Target, a WSC domain-containing protein from Owenia fusiformis: MIPTPICLAIVFYLGCFKDRAHVAGARDMDGLGLPHGFQHQEMTIEICTNYCRTRGFKYAGVQWAYSCYCADKFGKYGNAAESACKMACKGNPNQDCGGDERNGIFLVR

Starting nanobody, numbered sequentially along the chain: DVQLQASGGGSVQAGGSLRLSCVASQNIFNFVLLGWYRQVPGSQRERVALIHEDQLIYAGSVEGRFTISRDNAKNSIYLQMNNLKPEDSAVYYCRAADDGDYWGQGTQVTVSS

Co-folded model of the target and the binder:
Amino acid sequence: MIPTPICLAIVFYLGCFKDRAHVAGARDMDGLGLPHGFQHQEMTIEICTNYCRTRGFKYAGVQWAYSCYCADKFGKYGNAAESACKMACKGNPNQDCGGDERNGIFLVR
Amino acid sequence: DVQLQASGGGSVQAGGSLRLSCVASQNIFNFVLLGWYRQVPGSQRERVALIHEDQLIYAGSVEGRFTISRDNAKNSIYLQMNNLKPEDSAVYYCRAADDGDYWGQGTQVTVSS
Repeated sequence: MIPTPICLAIVFYLGCFKDRAHVAGARDMDGLGLPHGFQHQEMTIEICTNYCRTRGFKYAGVQWAYSCYCADKFGKYGNAAESACKMACKGNPNQDCGGDERNGIFLVR
Repeated sequence: DVQLQASGGGSVQAGGSLRLSCVASQNIFNFVLLGWYRQVPGSQRERVALIHEDQLIYAGSVEGRFTISRDNAKNSIYLQMNNLKPEDSAVYYCRAADDGDYWGQGTQVTVSS
């Protein structure tokens, strides 16, 4: 069996959660201090979760196909329907990378 | 390693209730994730309810109708399902995860109109 990727994180999907993208300081997951998070034109769940884990964050949130947010807390605005988090990841069309003002949130360890 | 045994499924009319149980072969106190998932044939297994630390997290479709709980003394995880709907029909699987990731064998829930 081929080994898993170099940075093997234990990752658990927690759900689809609301965010606020257009109000300063309002992001649900703002551990990076970046208004638009970490962006990658070939974003995958693994890229986002590894990014957050290596920086010491407990949670990773994918949004808008190519944005990634990290934090130690989430859920400020509550759950969203899973259908709102079905935007395909730019780097893997078989993965879901959140949606418009919707974070698909993973526990990373 | 940990074995999980799910039970409590059955057939019920819409509007009815069922309580699922999942018994672990060892202490569940320190798992980072405890939960219930469900799957219908031909679909991916979907999250229903989770316990993560002190948080209870529910799928929107079951919020207000289902309650996840645990009893550490009995090494058990429960899912109380009220006001059941036909779309809740599925095989329900319990899960416990920490450094390992353990799944129960599943218990069938069938809700008729």

All structures and binding changes here come from a computational model that predicts and assesses interfaces, with nothing measured.

## Step 1

With the starting nanobody as the baseline, what do its substitutions L33I and D101R do?

Result: The variant is far less likely to bind, by the model, and has no reliable pose. In the baseline, L33 in CDR1 rests on target F12, which D101 in CDR3 grazes. Earlier branching at 33 or a long cation at 101 may fit poorly around this aromatic ring.

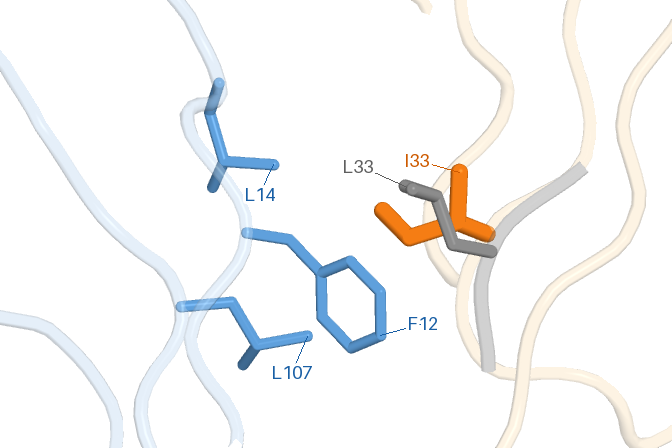
L33I near target F12, L14 and L107, with the old side chain gray, the new one orange and target residues blue. These views use one predicted model apiece and draw its polar contacts as dashes; only those that persist from model to model count as bonds in the text.

## Step 2

How does the nanobody fare with L50F and D98N?

Result: The modelled interface deteriorates sharply, leaving no dependable placement. Binder L50 in CDR2 meets target L14, an aliphatic pairing that a rigid ring might crowd. D98 only brushes target I10 and F12, though losing its charge could also matter.

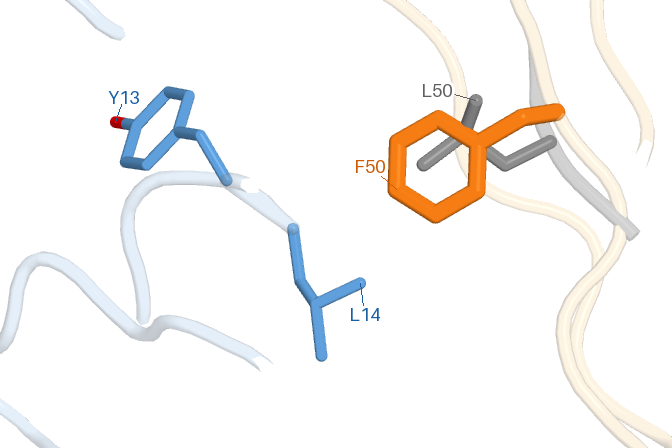
L50F beside target Y13 and L14.

## Step 3

What follows from H52Q, R95K and D98S?

Result: Binding becomes much less likely, by the model, which cannot settle on a pose. Binder H52 hydrogen-bonds to target Y59 and lies against it and target L107, while R95 covers target F12. Glutamine and lysine stay polar but give up the ring and the flat guanidinium that may suit these aromatics. The effect of D98S cannot be separated out.

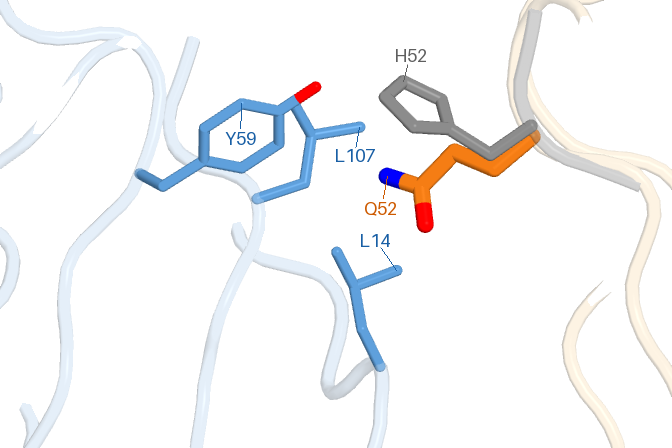
H52Q overlaid on the baseline pose, with target L14, Y59 and L107.

## Step 4

What happens when L33M accompanies L50Y?

Result: The modelled interface deteriorates severely, and no credible pose emerges. The replaced leucines contact target F12 and L14, respectively. As in step 2, an aromatic ring at binder position 50 may be too bulky for its place beside the target strand.

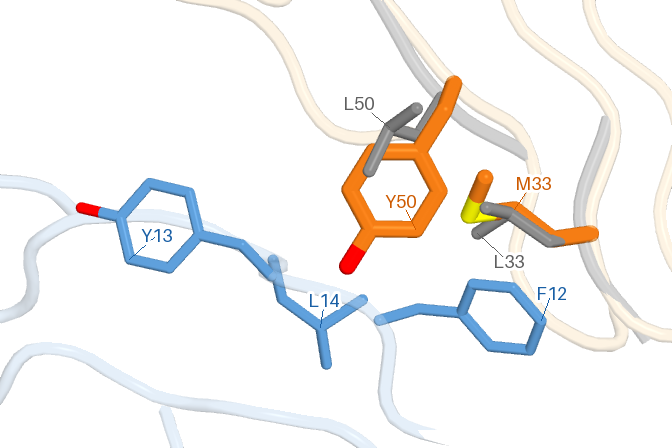
L50Y and L33M overlaid on the baseline pose, with target F12, Y13 and L14.

## Step 5

And if L33M is paired with Y58F?

Result: By the model, this variant is less likely to bind. Binder M33 still reaches target F12, so methionine alone probably does not explain the lost pose in step 4. Binder Q55 gains packing on target F74, but framework R47 stops packing on target L14, and position 58 loses its backbone hydrogen bond to target N79. The missing hydroxyl does not form that bond, which suggests a shift in seating.

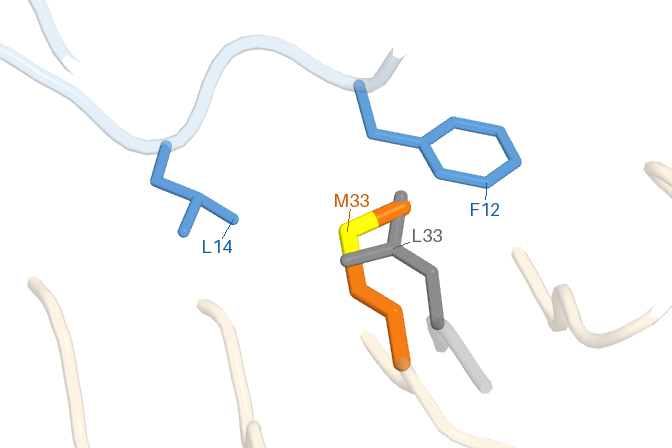
L33M next to target F12 and L14.

## Step 6

What is the effect of F29S, D54E and Q55R?

Result: The modelled interface is about as good as before, and the baseline stays. Binder positions 29 and 54 have no lasting target contact in either form. Where Q55 skims target F74, R55 lies against that loop residue and hydrogen-bonds to its backbone. Binder Y58 loses its bond to target N79, perhaps cancelling the gain.

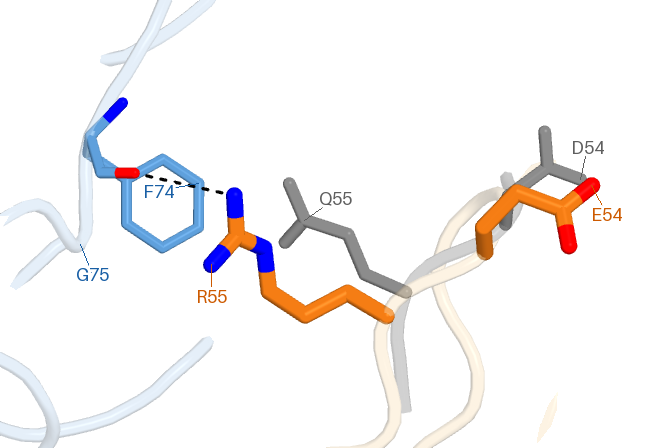
Q55R and D54E with target F74 and G75.

## Step 7

How do L33P and D101F affect the complex?

Result: The model finds binding far less likely and gives no trustworthy pose. Proline removes a backbone NH and shortens the binder's reach toward target F12. Phenylalanine at 101 could in principle pair with that ring, but any benefit fails to show in this combination.

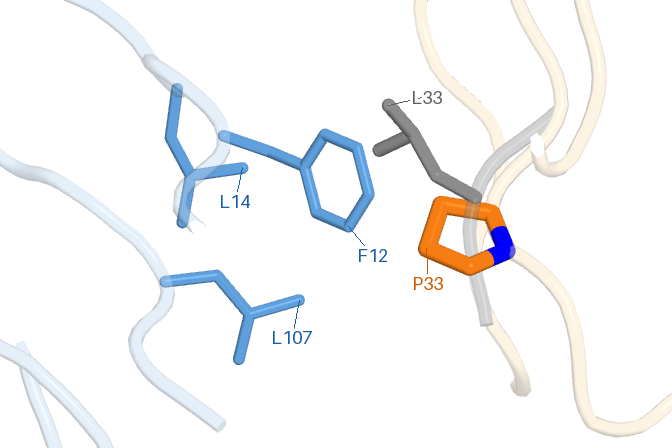
L33P overlaid on the baseline pose, with target F12, L14 and L107.

## Step 8

What comes of V32E, H52Y and Q55Y?

Result: A steep deterioration of the modelled interface follows, with the pose unresolved. Binder V32 sits against target R109, so glutamate might have offered a salt bridge, but none can be established. Tyrosine may be too long for the place of H52 by target Y59 and L107, and Y55 adds further bulk near target F74.

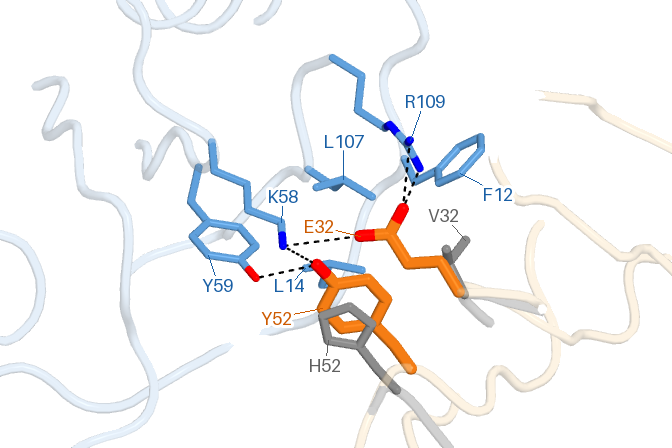
H52Y and V32E among target F12, K58, Y59, L107 and R109.

## Step 9

Where do Q55D, D99G and D101L leave the design?

Result: It is much less likely to bind, by the model, and has no convincing placement. The original residues only graze target F74, I10 and F12, respectively, so lost contacts explain little. A carboxylate beside the target's F74 ring, or an altered CDR3 shape, could be responsible.

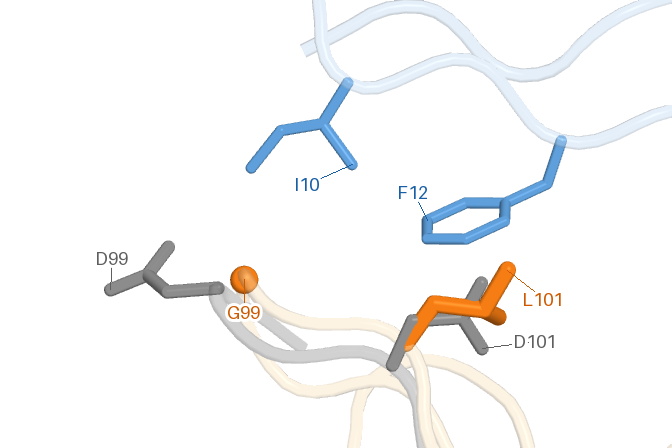
D101L and D99G overlaid on the baseline pose, with target I10 and F12.

## Step 10

What do L50F, R95L and A97I bring?

Result: The modelled interface deteriorates greatly, and the pose becomes uncertain. Binder L50 contacts target L14, while R95 and A97 both press on target F12. The replacements are all hydrophobic, yet they reshape surfaces that already meet, suggesting that fit matters more here than added oiliness.

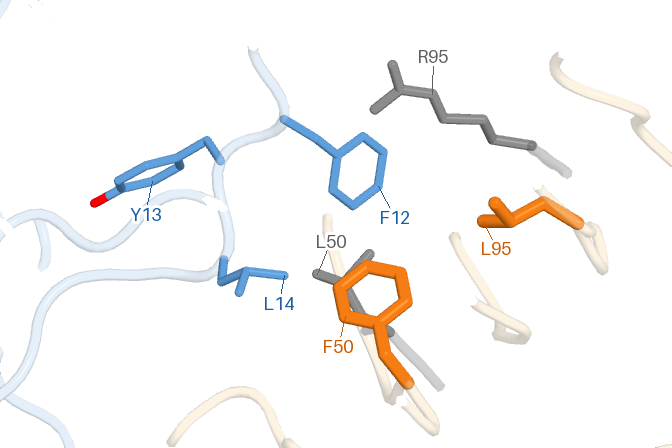
L50F and R95L near target F12, Y13 and L14.

## Step 11

How does the combination of F29S and Q55M perform?

Result: The modelled interface improves, and this variant becomes the baseline. Binder M55 settles against target F74, which glutamine only skimmed, although binder I57 no longer packs on target L14. Methionine's flexible, nonpolar chain suits an aromatic face. S29 has no lasting contact, so M55 is the likelier contributor, though it is not tested alone.

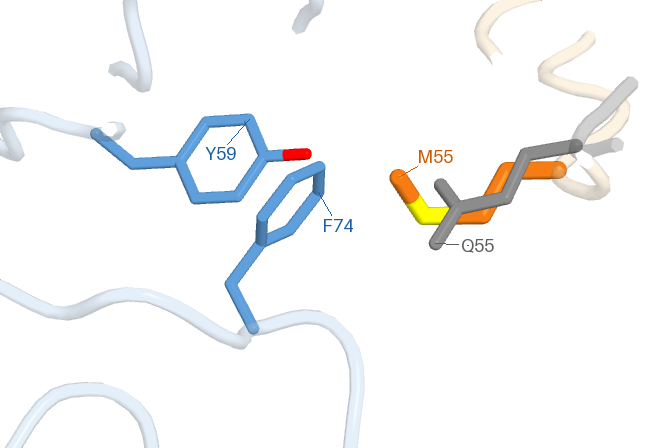
Q55M with target Y59 and F74.

## Step 12

What changes with L33I and M55R?

Result: The nanobody is less likely to bind, by the model. Its I33 reaches target L107 as well as F12, and R55 keeps the packing on target F74 while adding a hydrogen bond to its backbone. However, binder R47 loses its packing on target L14, and Y58 its bond to target N79. That bond also disappears in step 6, hinting that R55 gains its hold at a cost nearby.

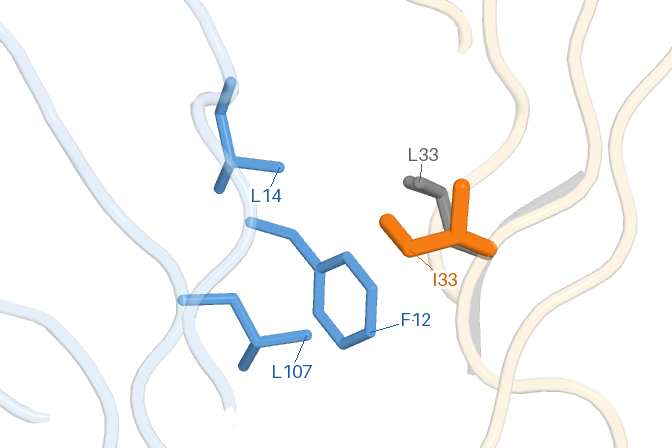
L33I beside target F12, L14 and L107.

## Step 13

What is the outcome of Y58F, A97G and D98G?

Result: Binding is more likely, by the model, and all three substitutions join the baseline. Binder F58 keeps the backbone bond to target N79, which needs no hydroxyl. G97 only brushes target F12, where alanine packed, and position 98 trades light contact with target F12 and R109 for I10 and F12. Binder V32 also leaves target R109. These contacts do not explain the gain, though glycines may let CDR3 settle more comfortably.

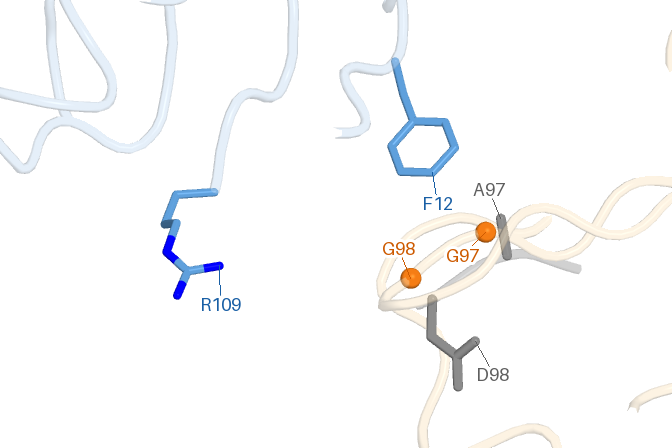
D98G and A97G near target F12 and R109.

## Step 14

How does the design respond to L33V, G97E and G100S?

Result: The modelled interface deteriorates markedly, although a pose survives. Binder V33 and E97 both pack on target F12, but S100 loses glycine's light contact with target I10 and F12, and binder V32 comes away from its baseline partner, target L107. A shorter side chain at 33, a charge against the ring or a stiffer loop could each contribute.

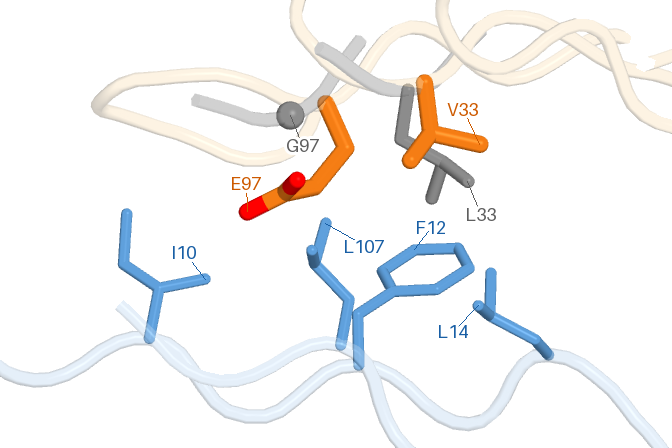
L33V and G97E with target I10, F12, L14 and L107.

## Step 15

What about V32R, G97R and G98L?

Result: By the model, the chance of binding falls a long way, with no reliable pose. Arginine replaces the binder's compact valine on target L107 and may be repelled by target K58 and R109. Large side chains also replace the glycines skimming target I10 and F12, where room may be limited.

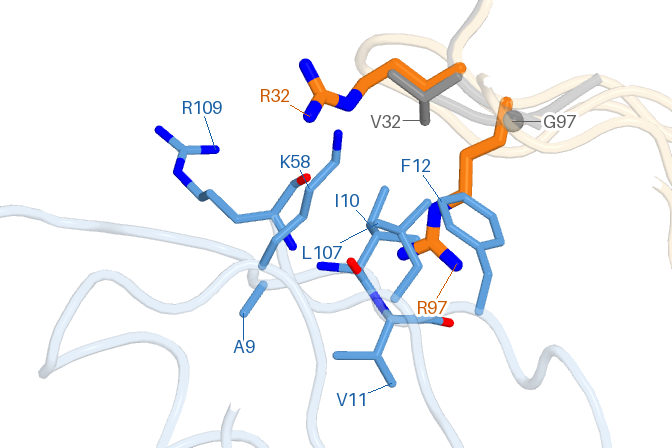
G97R and V32R overlaid on the baseline pose, with target I10, F12, K58, L107 and R109.

## Step 16

What do L33R, H52Y and G98A do together?

Result: The modelled interface deteriorates drastically, and its arrangement is left in doubt. Binder R33 brings charge to a nonpolar contact with target F12, while Y52 again replaces the histidine bonded to target Y59. A98 adds only a methyl group, but could restrict the loop.

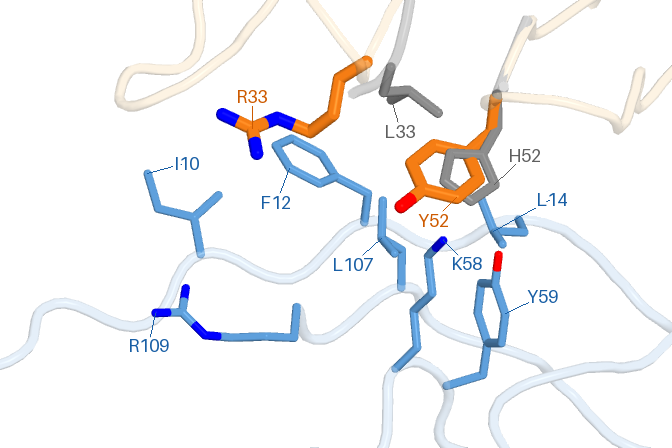
H52Y and L33R overlaid on the baseline pose, with target F12, L14, Y59 and L107.

## Step 17

How do V32Y and H52R fare?

Result: This variant is far less likely to bind, by the model, and lacks a dependable pose. Binder V32 and H52 both touch target L107, so enlarging them may crowd it. Arginine can donate hydrogen bonds, but probably cannot copy histidine's compact geometry at target Y59.

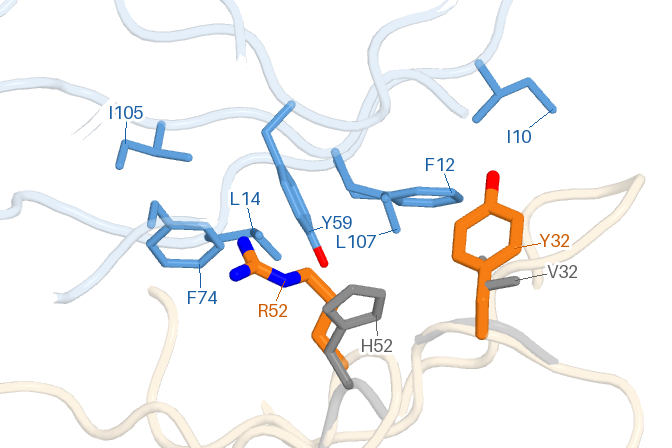
H52R and V32Y overlaid on the baseline pose, with target F12, Y59, F74 and L107.

## What the predictions favor

The best design comes from step 13 and carries F29S, Q55M, Y58F, A97G and D98G. By the model, it is far more likely to bind than the starting nanobody, and its interface is predicted with confidence.

Final sequence: DVQLQASGGGSVQAGGSLRLSCVASQNISNFVLLGWYRQVPGSQRERVALIHEDMLIFAGSVEGRFTISRDNAKNSIYLQMNNLKPEDSAVYYCRAGGDGDYWGQGTQVTVSS

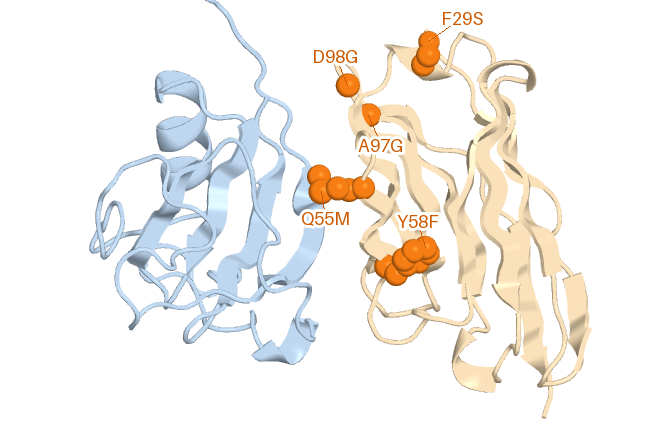
The whole final complex, with the target pale blue, the binder pale orange and side chains that differ from the start as orange spheres.

The predictions favor close-fitting cover of the target's exposed strand residues. Binder L33, R95 and D101 surround target F12, L50 meets target L14, V32 meets target L107, and I57 rests on target F17. Compact H52 combines packing on target Y59 and L107 with a hydrogen bond to Y59.

Charged binder residues complete the fit: R47 packs on target L14, bonds to its backbone and forms a salt bridge with target E82 in a helix, while E53 pairs with target K58. At the target's loops, the model favors flexible, nonpolar M55 against F74 and a backbone hydrogen bond from binder position 58 to N79. The best design also has glycines at 97 and 98.

The predictions argue against aromatics at binder position 50, large or charged residues at 32 and 97, and replacing L33, H52, R95 or D101. Every variant with such a change falls behind its baseline, but all carry several substitutions, so each individual preference remains an inference.